# Side-chain replacements in a minibinder for a HerA barrel domain protein

The target is a helicase HerA barrel domain-containing protein from Bacillota, and the sequence used here may represent a single domain of it.

Target sequence: MPTHIGEVIESKTTQFICQATELHRAPDFGSFVQVQDEHCSIVGVVYNTTTVSSDPSRKPVAYGQTEDELRRQQPQIFQLLRTYFDVLVVGYYQNHQYCGFLPPQPSRIHSFVQQCSDGQYKEISQNINYISAILSSGCECTDELVAALIRNCSRYHDDATEYQRRVGSELRRLLAADYERFKTIIRRVRQ

The site is a mostly helical surface near the C-terminus of this sequence, where arginine and lysine side chains lie among polar and hydrophobic ones. The starting design is a 65-residue minibinder that meets it mainly through helices 1 and 3.

Starting sequence: GMLTKEEIQALYAEAVDNANAEAVAYFKETMAEYAGPEHKDLVDLQIEALEEFLALLEEMEAKNN

Structure prediction before any mutation:
């Protein structure tokens, strides 16, 4: 069985795209993943997942059958489908230390992708750098992504309330002139 | 009013940093007394932001208890 959750198929300094190892089995929105390279481990956050036909001229059609029925009767249609997930780079590990800024080189195509460990979640979220990266990225749904990460990271800190208080103070500084946006993100963390 | 915009922002920052019911109540009272009507829209947004933040922290404290 493969020990990885995806494989890099497109890469640049700020983002990479992975094909998931299994159909519909991408890491969750707002989860940290890593790509092992020779000299460092590149860390990013999953912000989008897409399942599409690998052949753009052969889009899926609505058969009116359940997935179980289709797998039994026409299993070949699933061979065309691929699940991809998009990852925003937020930092990297070098010499076993996390650096919360962009790596000197992007991930390599065909590199294997793993989920980050619980300890890595705590390390990556020790400061606000991952939120800064997201807010400056220009990606869609950044407010939702920030809220999801604050929720997800909170449980890896000994005092989740203290963590959210600290992150909230730092987030206020990043959004100093945009109180509506600060309010929107906080409201989404509560949900 | 008697407060400048810069003073209002500093008091808001302090209220966020303390992030408890007393700090938010104090901010609201101070703004009601010393912020002029020219800052009303700003102060209204700040109060809404503080109340949402406090509600988040109170929810997290309840879940942890």
């Amino acid at each position: 069985m493969p020990t990885h959750i995806g494989e890099v198929i497109e890469s640049k300094t700020t983002q990479f795209i992975c094909q998931a190892t299994e159909l519909h089995r991408a890491p969750d929105f707002g989860s940290f993943v890593q790509v092992q390279d020779e000299h460092c481990s590149i860390v990013g956050v999953v912000y989008n997942t897409t399942t599409v036909s690998s052949d753009p001229s052969r889009k899926p059609v609505a058969y009116g059958q359940t997935e179980d029925e289709l797998r039994r009767q026409q299993p070949q249609i699933f061979q065309l489908l691929r699940t991809y997930f998009d990852v925003l780079v937020v930092g990297y590990y070098q010499n076993h230390q996390y650096c919360g800024f962009l790596p000197p080189q992007p991930s390599r195509i065909h590199s294997f992708v793993q989920q980050c460990s619980d300890g890595q979640y705590k390390e990556i979220s020790q400061n606000i750098n991952y939120i800064s990266a997201i807010l400056s990225s220009g990606c869609e749904c950044t407010d939702e992504l920030v809220a999801a990460l604050i929720r997800n990271c909170s449980r890896y800190h000994d005092d989740a309330t203290e963590y959210q208080r600290r992150v909230g103070s730092e987030l206020r500084r990043l959004l100093a002139a945009d109180y509506e946006r600060f309010k929107t993100i906080i409201r989404r963390v509560r949900q | 009013g008697m407060l400048t915009k810069e003073e209002i922002q500093a008091l808001y920052a302090e209220a966020v940093d303390n992030a408890n019911a007393e700090a938010v109540a104090y901010f609201k009272e101070t703004m009601a007394e010393y912020a002029g009507p020219e800052h009303k829209d700003l102060v209204d947004l700040q109060i809404e932001a503080l109340e949402e933040f406090l509600a988040l922290l109170e929810e997290m404290e309840a879940k942890n208890n």

All structures and binding outcomes described here come from computation, with no experimental measurement behind them. Each variant carries one replacement in the best design so far, called the reference, and is compared with it. Residues numbered up to 65 belong to the binder, and those with higher numbers to the target.

## The C-terminal end and middle of helix 3

In the starting design, binder N64 hydrogen bonds to target T161 from the end of helix 3. For the N64→S variant, predicted binding is far stronger than that of the reference, and the replacement is carried forward. The serine only grazes T161. Elsewhere, binder E52 gains packing against target I186 and R190, while binder A19 stops packing against R165. These shifts do not clearly explain so large a gain.

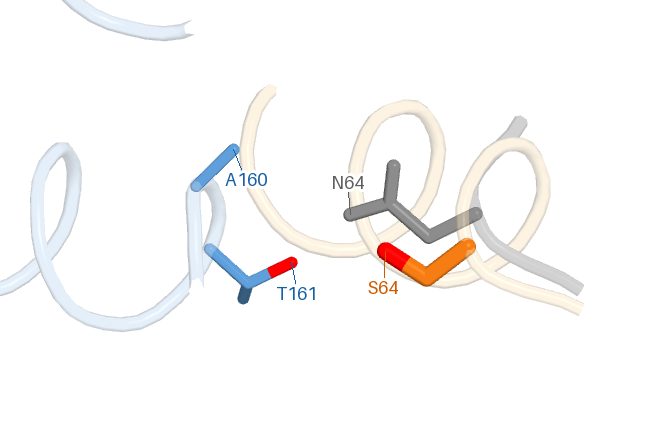
N64→S beside target A160 and T161, with the old side chain in gray, the new one in orange and target residues in blue. Throughout, dashed lines are the polar contacts of just the one model drawn; the text counts only contacts that most of the models share.

A49→Q places a longer, polar side chain where the binder's alanine rests against target F182 and K183. Per the model, binding falls sharply, and A49 stays. The variant cannot be placed on the target with confidence, so its contacts are unknown. The space beside F182 is probably too tight for glutamine.

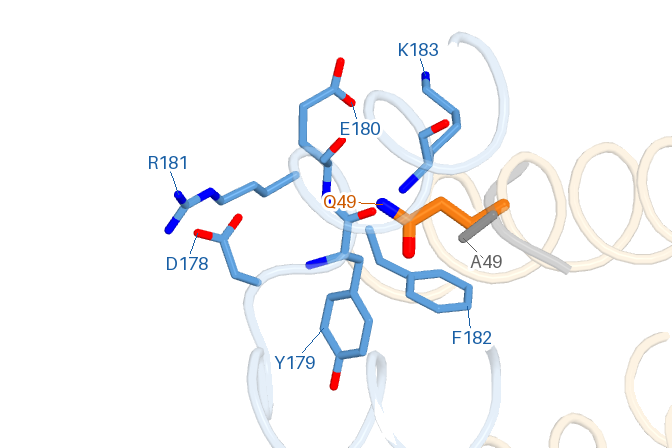
A49→Q, overlaid on the reference pose, with target residues D178 to K183.

Binder E48 forms a salt bridge with target K183 but also lies near the like-charged E180. E48→N removes the charge and shortens the side chain. This variant is expected to bind far less tightly than the reference and is set aside. No reliable pose emerges for it. One possibility is that asparagine is too short to reach K183; it is also less suited to a helix than glutamate.

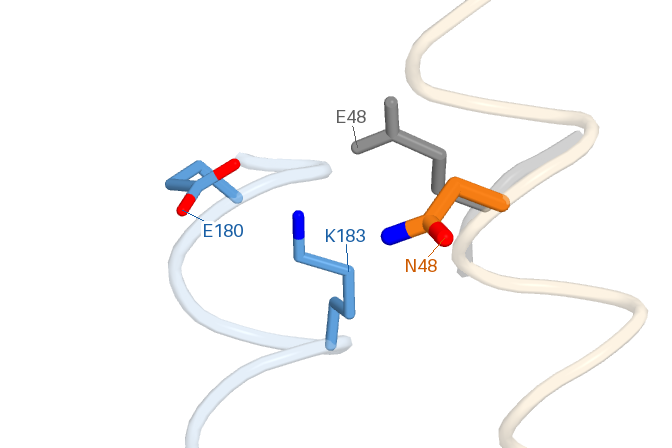
E48→N, overlaid on the reference pose, with target E180 and K183.

## Helix 1 against R172 and Y179

Binder Y12 lies against target R172 and Y179, and Y12→F removes only its hydroxyl group. The replacement makes predicted binding stronger and joins S64 in the reference. F12 keeps the same packing partners. Binder E61 gains a hydrogen bond to T161, while the hydrogen bonds from binder Q9 to Y179 and from the N18 backbone to R165 disappear. The ring appears sufficient here, and phenylalanine may avoid the cost of partly burying a hydroxyl that has no partner on the target.

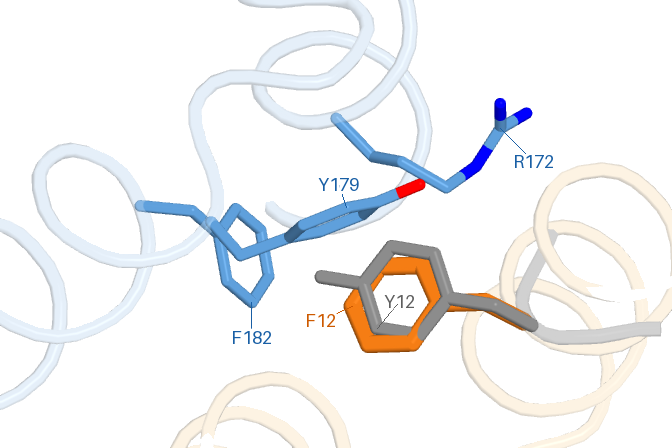
Y12→F with target R172, Y179 and F182.

## Helix 3 around T161 and Q164

S64→N returns the original asparagine to a binder position where serine makes only marginal contact with target T161. Modelled in complex with the target, this variant seems no different from the reference as a binder, so S64 is retained. The hydrogen bond to T161 returns without evident benefit. The large advantage of serine seen earlier does not recur with F12 present, which suggests that it depends on the surrounding design or partly reflects variation between predictions.

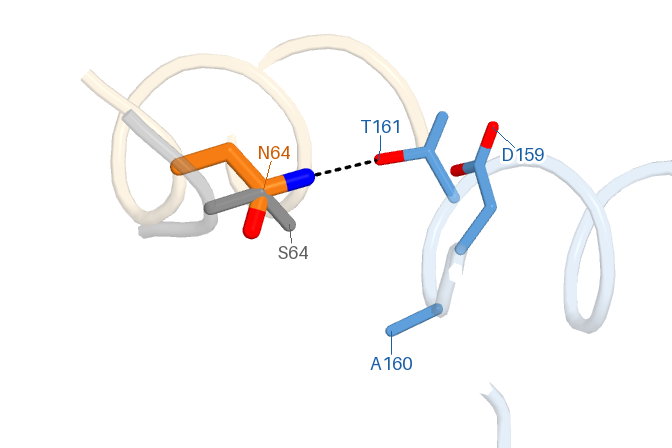
S64→N with target D159, A160 and T161.

Binder M60 packs against target A160, T161 and Q164, and M60→T substitutes a shorter side chain bearing a hydroxyl. The computed binding of this variant is stronger than that of the reference, and T60 is carried forward with F12 and S64. Threonine preserves the packing and adds a hydrogen bond to Q164. That polar match plausibly outweighs the accompanying changes: binder E61 comes near the like-charged D159, and binder D17 loses a salt bridge to R172.

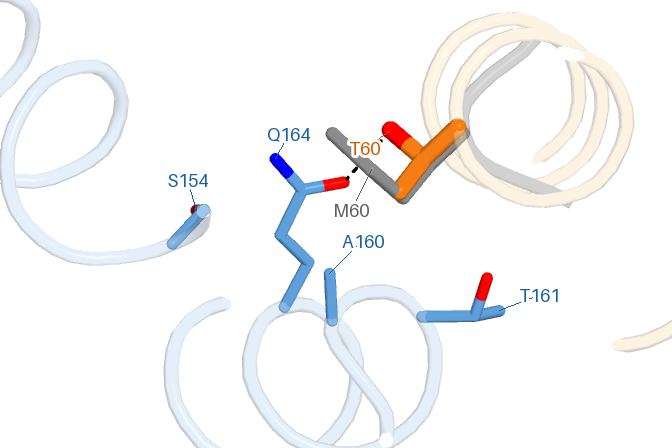
M60→T with target S154, A160, T161 and Q164.

## The two ends of the helix 3 contact face

L45→H introduces a polar ring where the binder's leucine contacts target Y179 and E180. In the model, binding moves neither up nor down to any clear degree, and L45 stays. Histidine still meets Y179 but no longer E180. Binder A49 loses its packing against K183, and the D17 salt bridge to R172 returns. Position 45 apparently does not require an aliphatic side chain.

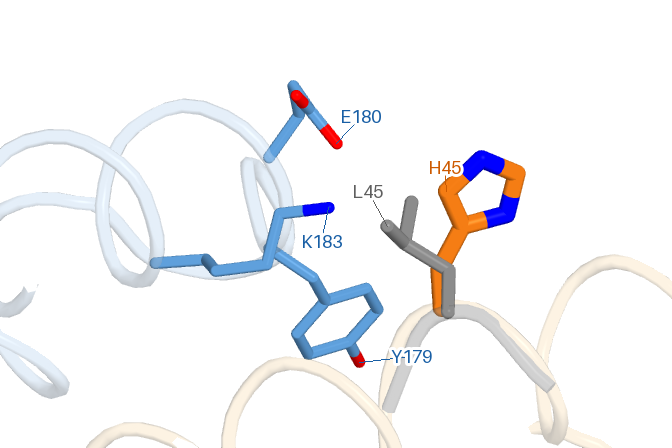
L45→H with target Y179, E180 and K183.

Binder E61 hydrogen bonds to target T161, with a backbone bond also involved, and sits near the acidic D159. The E61→T variant is predicted to bind about as well as the reference and is not adopted. Threonine maintains the bonding to T161 and removes the like-charge pairing, and binder D17 again bridges to R172. The repulsion from D159 therefore seems to cost little.

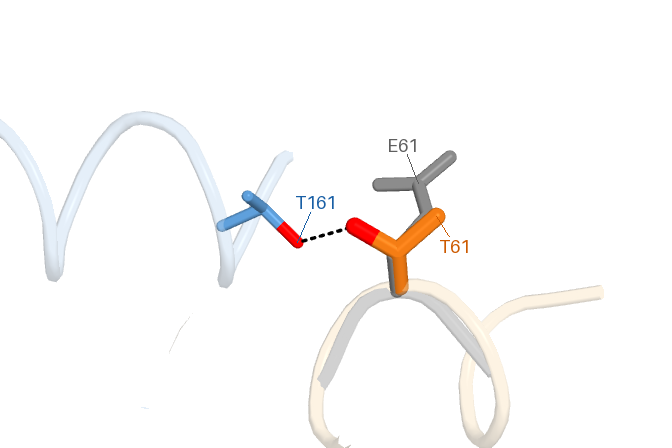
E61→T with target T161.

## The central turns of helix 3

A49→F puts a large hydrophobic ring in place of the binder methyl group that touches target F182 and K183. It makes modelled binding much weaker, and the alanine is kept. F49 reaches F182 and I186, but binder F53 loses contact with F182 and binder A55 with R190. The ring probably competes with F53 for room. Since polar glutamine and nonpolar phenylalanine both fare badly, size is the likely constraint at position 49.

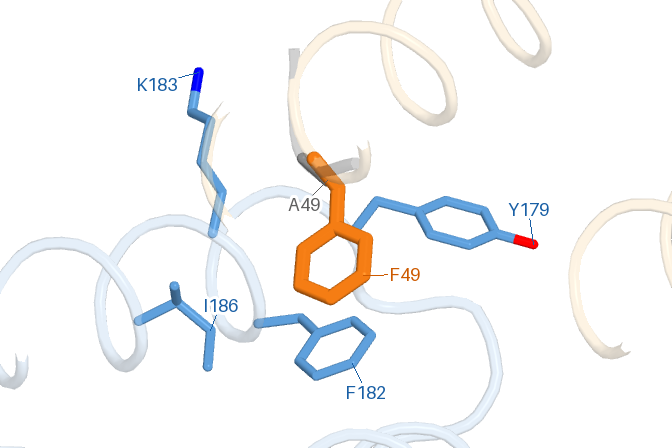
A49→F with target Y179, F182, K183 and I186.

Binder L56 sits among target Q164, I186, V189 and R190. The L56→Y variant, modelled on the target, appears to be a weaker binder, so the reference is unchanged. Tyrosine retains these neighbors and hydrogen bonds to Q164, and helix 1 gains contacts with target G168 and R172. Along helix 3, however, packing is lost between F53 and target R165, A55 and R190, and L57 and T161. The bulkier ring may disturb the seating of the helix more than its hydrogen bond can repay.

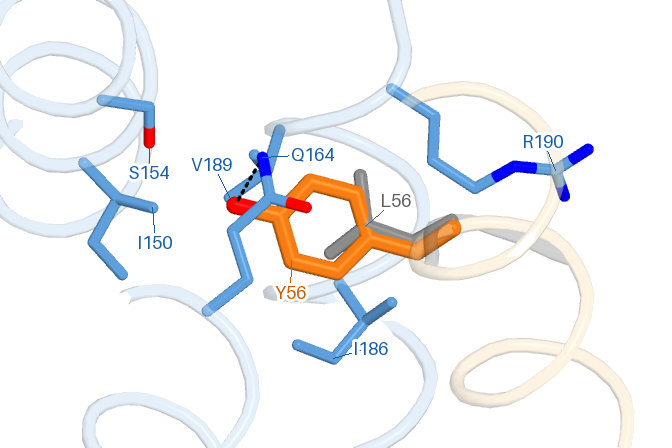
L56→Y with target residues including Q164, I186, V189 and R190.

E48→Q neutralizes the binder glutamate that pairs with target K183 near E180, this time preserving its length. Predicted binding for this variant is on par with that of the reference, which keeps E48. Glutamine hydrogen bonds to K183 in place of the salt bridge, and binder D17 regains its bridge to R172. Set beside the asparagine variant, this suggests that reach or helix compatibility matters more than charge at position 48.

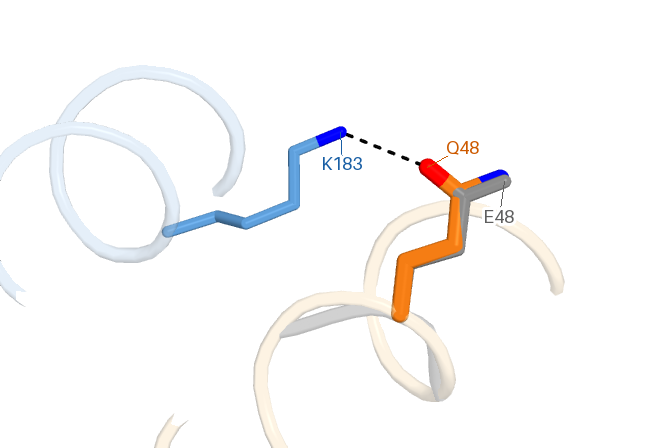
E48→Q with target K183.

Binder L57 lies against target T161, Q164 and R165, and L57→E brings a negative charge next to that arginine. According to the model, binding declines, and the leucine is retained. E57 forms a salt bridge with R165 and still touches T161, but no longer packs against Q164 or R165. Binder F53 also loses contact with R165, and the backbone hydrogen bond between binder E61 and T161 is gone. Nonpolar packing along the arginine side chain seems more valuable here than pairing with its charge.

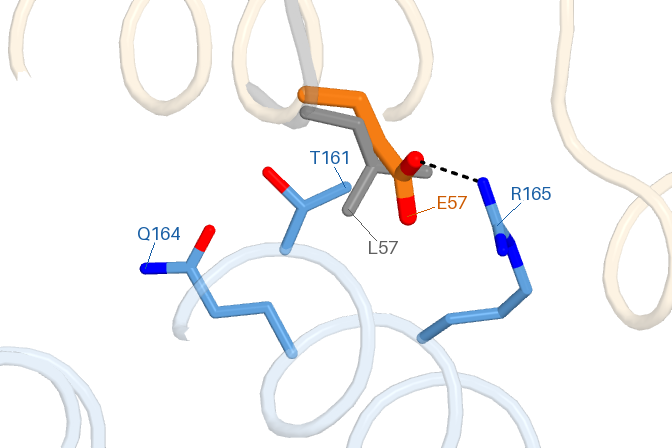
L57→E with target T161, Q164 and R165.

The ring of binder F53 spans target Q164, R165, G168, F182 and I186, and F53→S exchanges it for a small polar group. The variant is expected to bind much less tightly than the reference and is dropped. Its placement is too uncertain for contacts to be assigned. Because G168 has no side chain, it likely leaves a hollow beside F182 and I186 that phenylalanine fills and serine cannot.

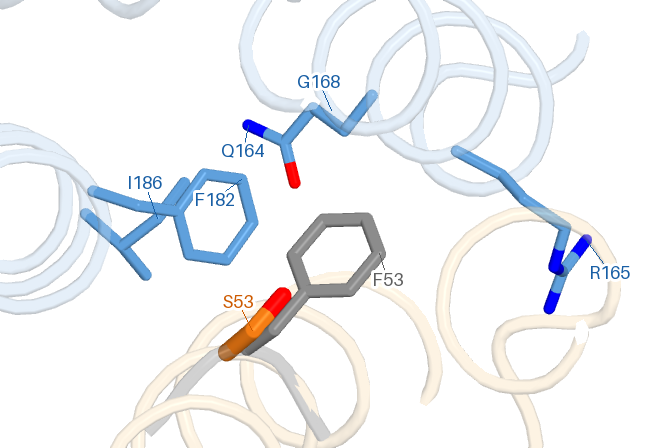
F53→S, overlaid on the reference pose, with target Q164, R165, G168, F182 and I186.

## Helix 3 around Y179

Binder L42 rests on target Y179, and L42→I changes its branching without changing its size. The replacement makes no appreciable difference to predicted binding, and L42 stays. Isoleucine also contacts Y179, although binder L45 loses its packing against Y179 and E180. As with the histidine variant at position 45, the packing in this region appears able to shift at little cost.

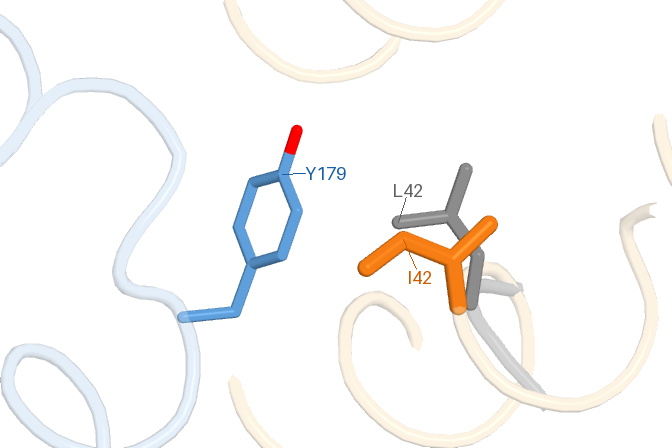
L42→I with target Y179.

Binder Q46 both packs against target Y179 and hydrogen bonds to it. Modelled in the complex, the Q46→L variant seems to bind much as the reference does, and it is not carried forward. Leucine keeps the packing and gives up the hydrogen bond, while binder Q9 forms one to Y179. Target F182 gains contact with binder F12 and loses it with F53, and binder L45 reaches K183. These exchanges may roughly cancel.

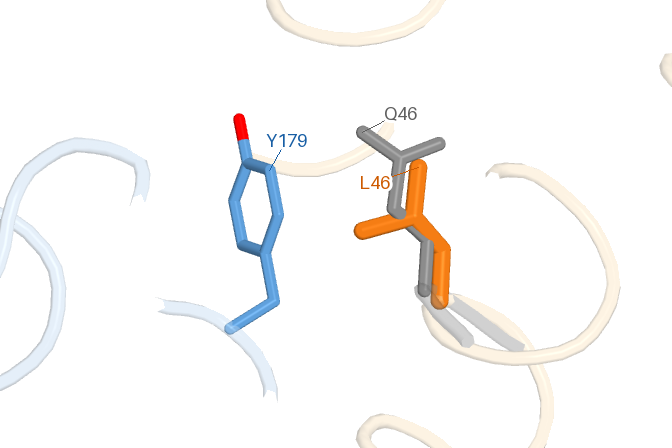
Q46→L with target Y179.

## The interface as a whole

The best design overall is Y12→F/M60→T/N64→S. Its predicted binding is far stronger than that of the starting design, and its interface is modelled with confidence.

Final sequence: GMLTKEEIQALFAEAVDNANAEAVAYFKETMAEYAGPEHKDLVDLQIEALEEFLALLEETEAKSN

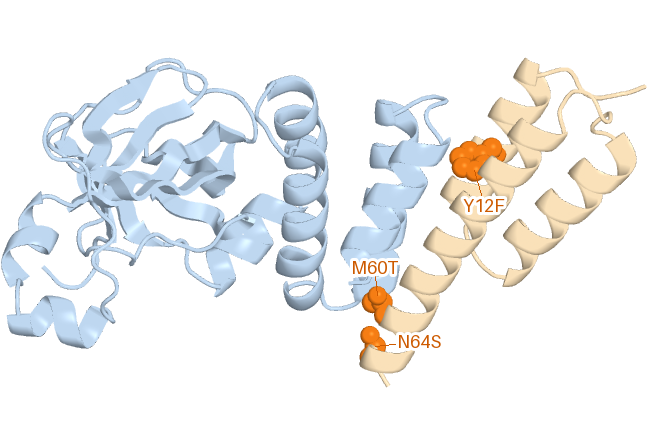
The final complex, with the target in pale blue, the binder in pale orange and the side chains of Y12→F/M60→T/N64→S as orange spheres.

The predictions favor a closely fitted nonpolar face on binder helix 3. It has a small residue at 49 against target F182, an aromatic ring at 53 over G168, and leucines at 56 and 57 against I186, V189, Q164 and R165. On helix 1, phenylalanine is preferred to tyrosine at 12, against target R172 and Y179.

Around this core, the predictions favor threonine at binder position 60, which can hydrogen bond to target Q164, and glutamate or glutamine at 48, both long enough to reach K183. Serine at 64 does at least as well as asparagine, though its advantage appears in only one background. Binder E52 and E59 form salt bridges with the target's R187 and R190 patch, but their importance is untested. Positions 42, 45, 46 and 61 each tolerate the alternative tried.

The changes to avoid, by these predictions, are added bulk at 49 or 56, a small polar residue at 53, asparagine at 48 and a negative charge at 57. On this surface, a new hydrogen bond or salt bridge does not appear to compensate for lost packing along the center of helix 3.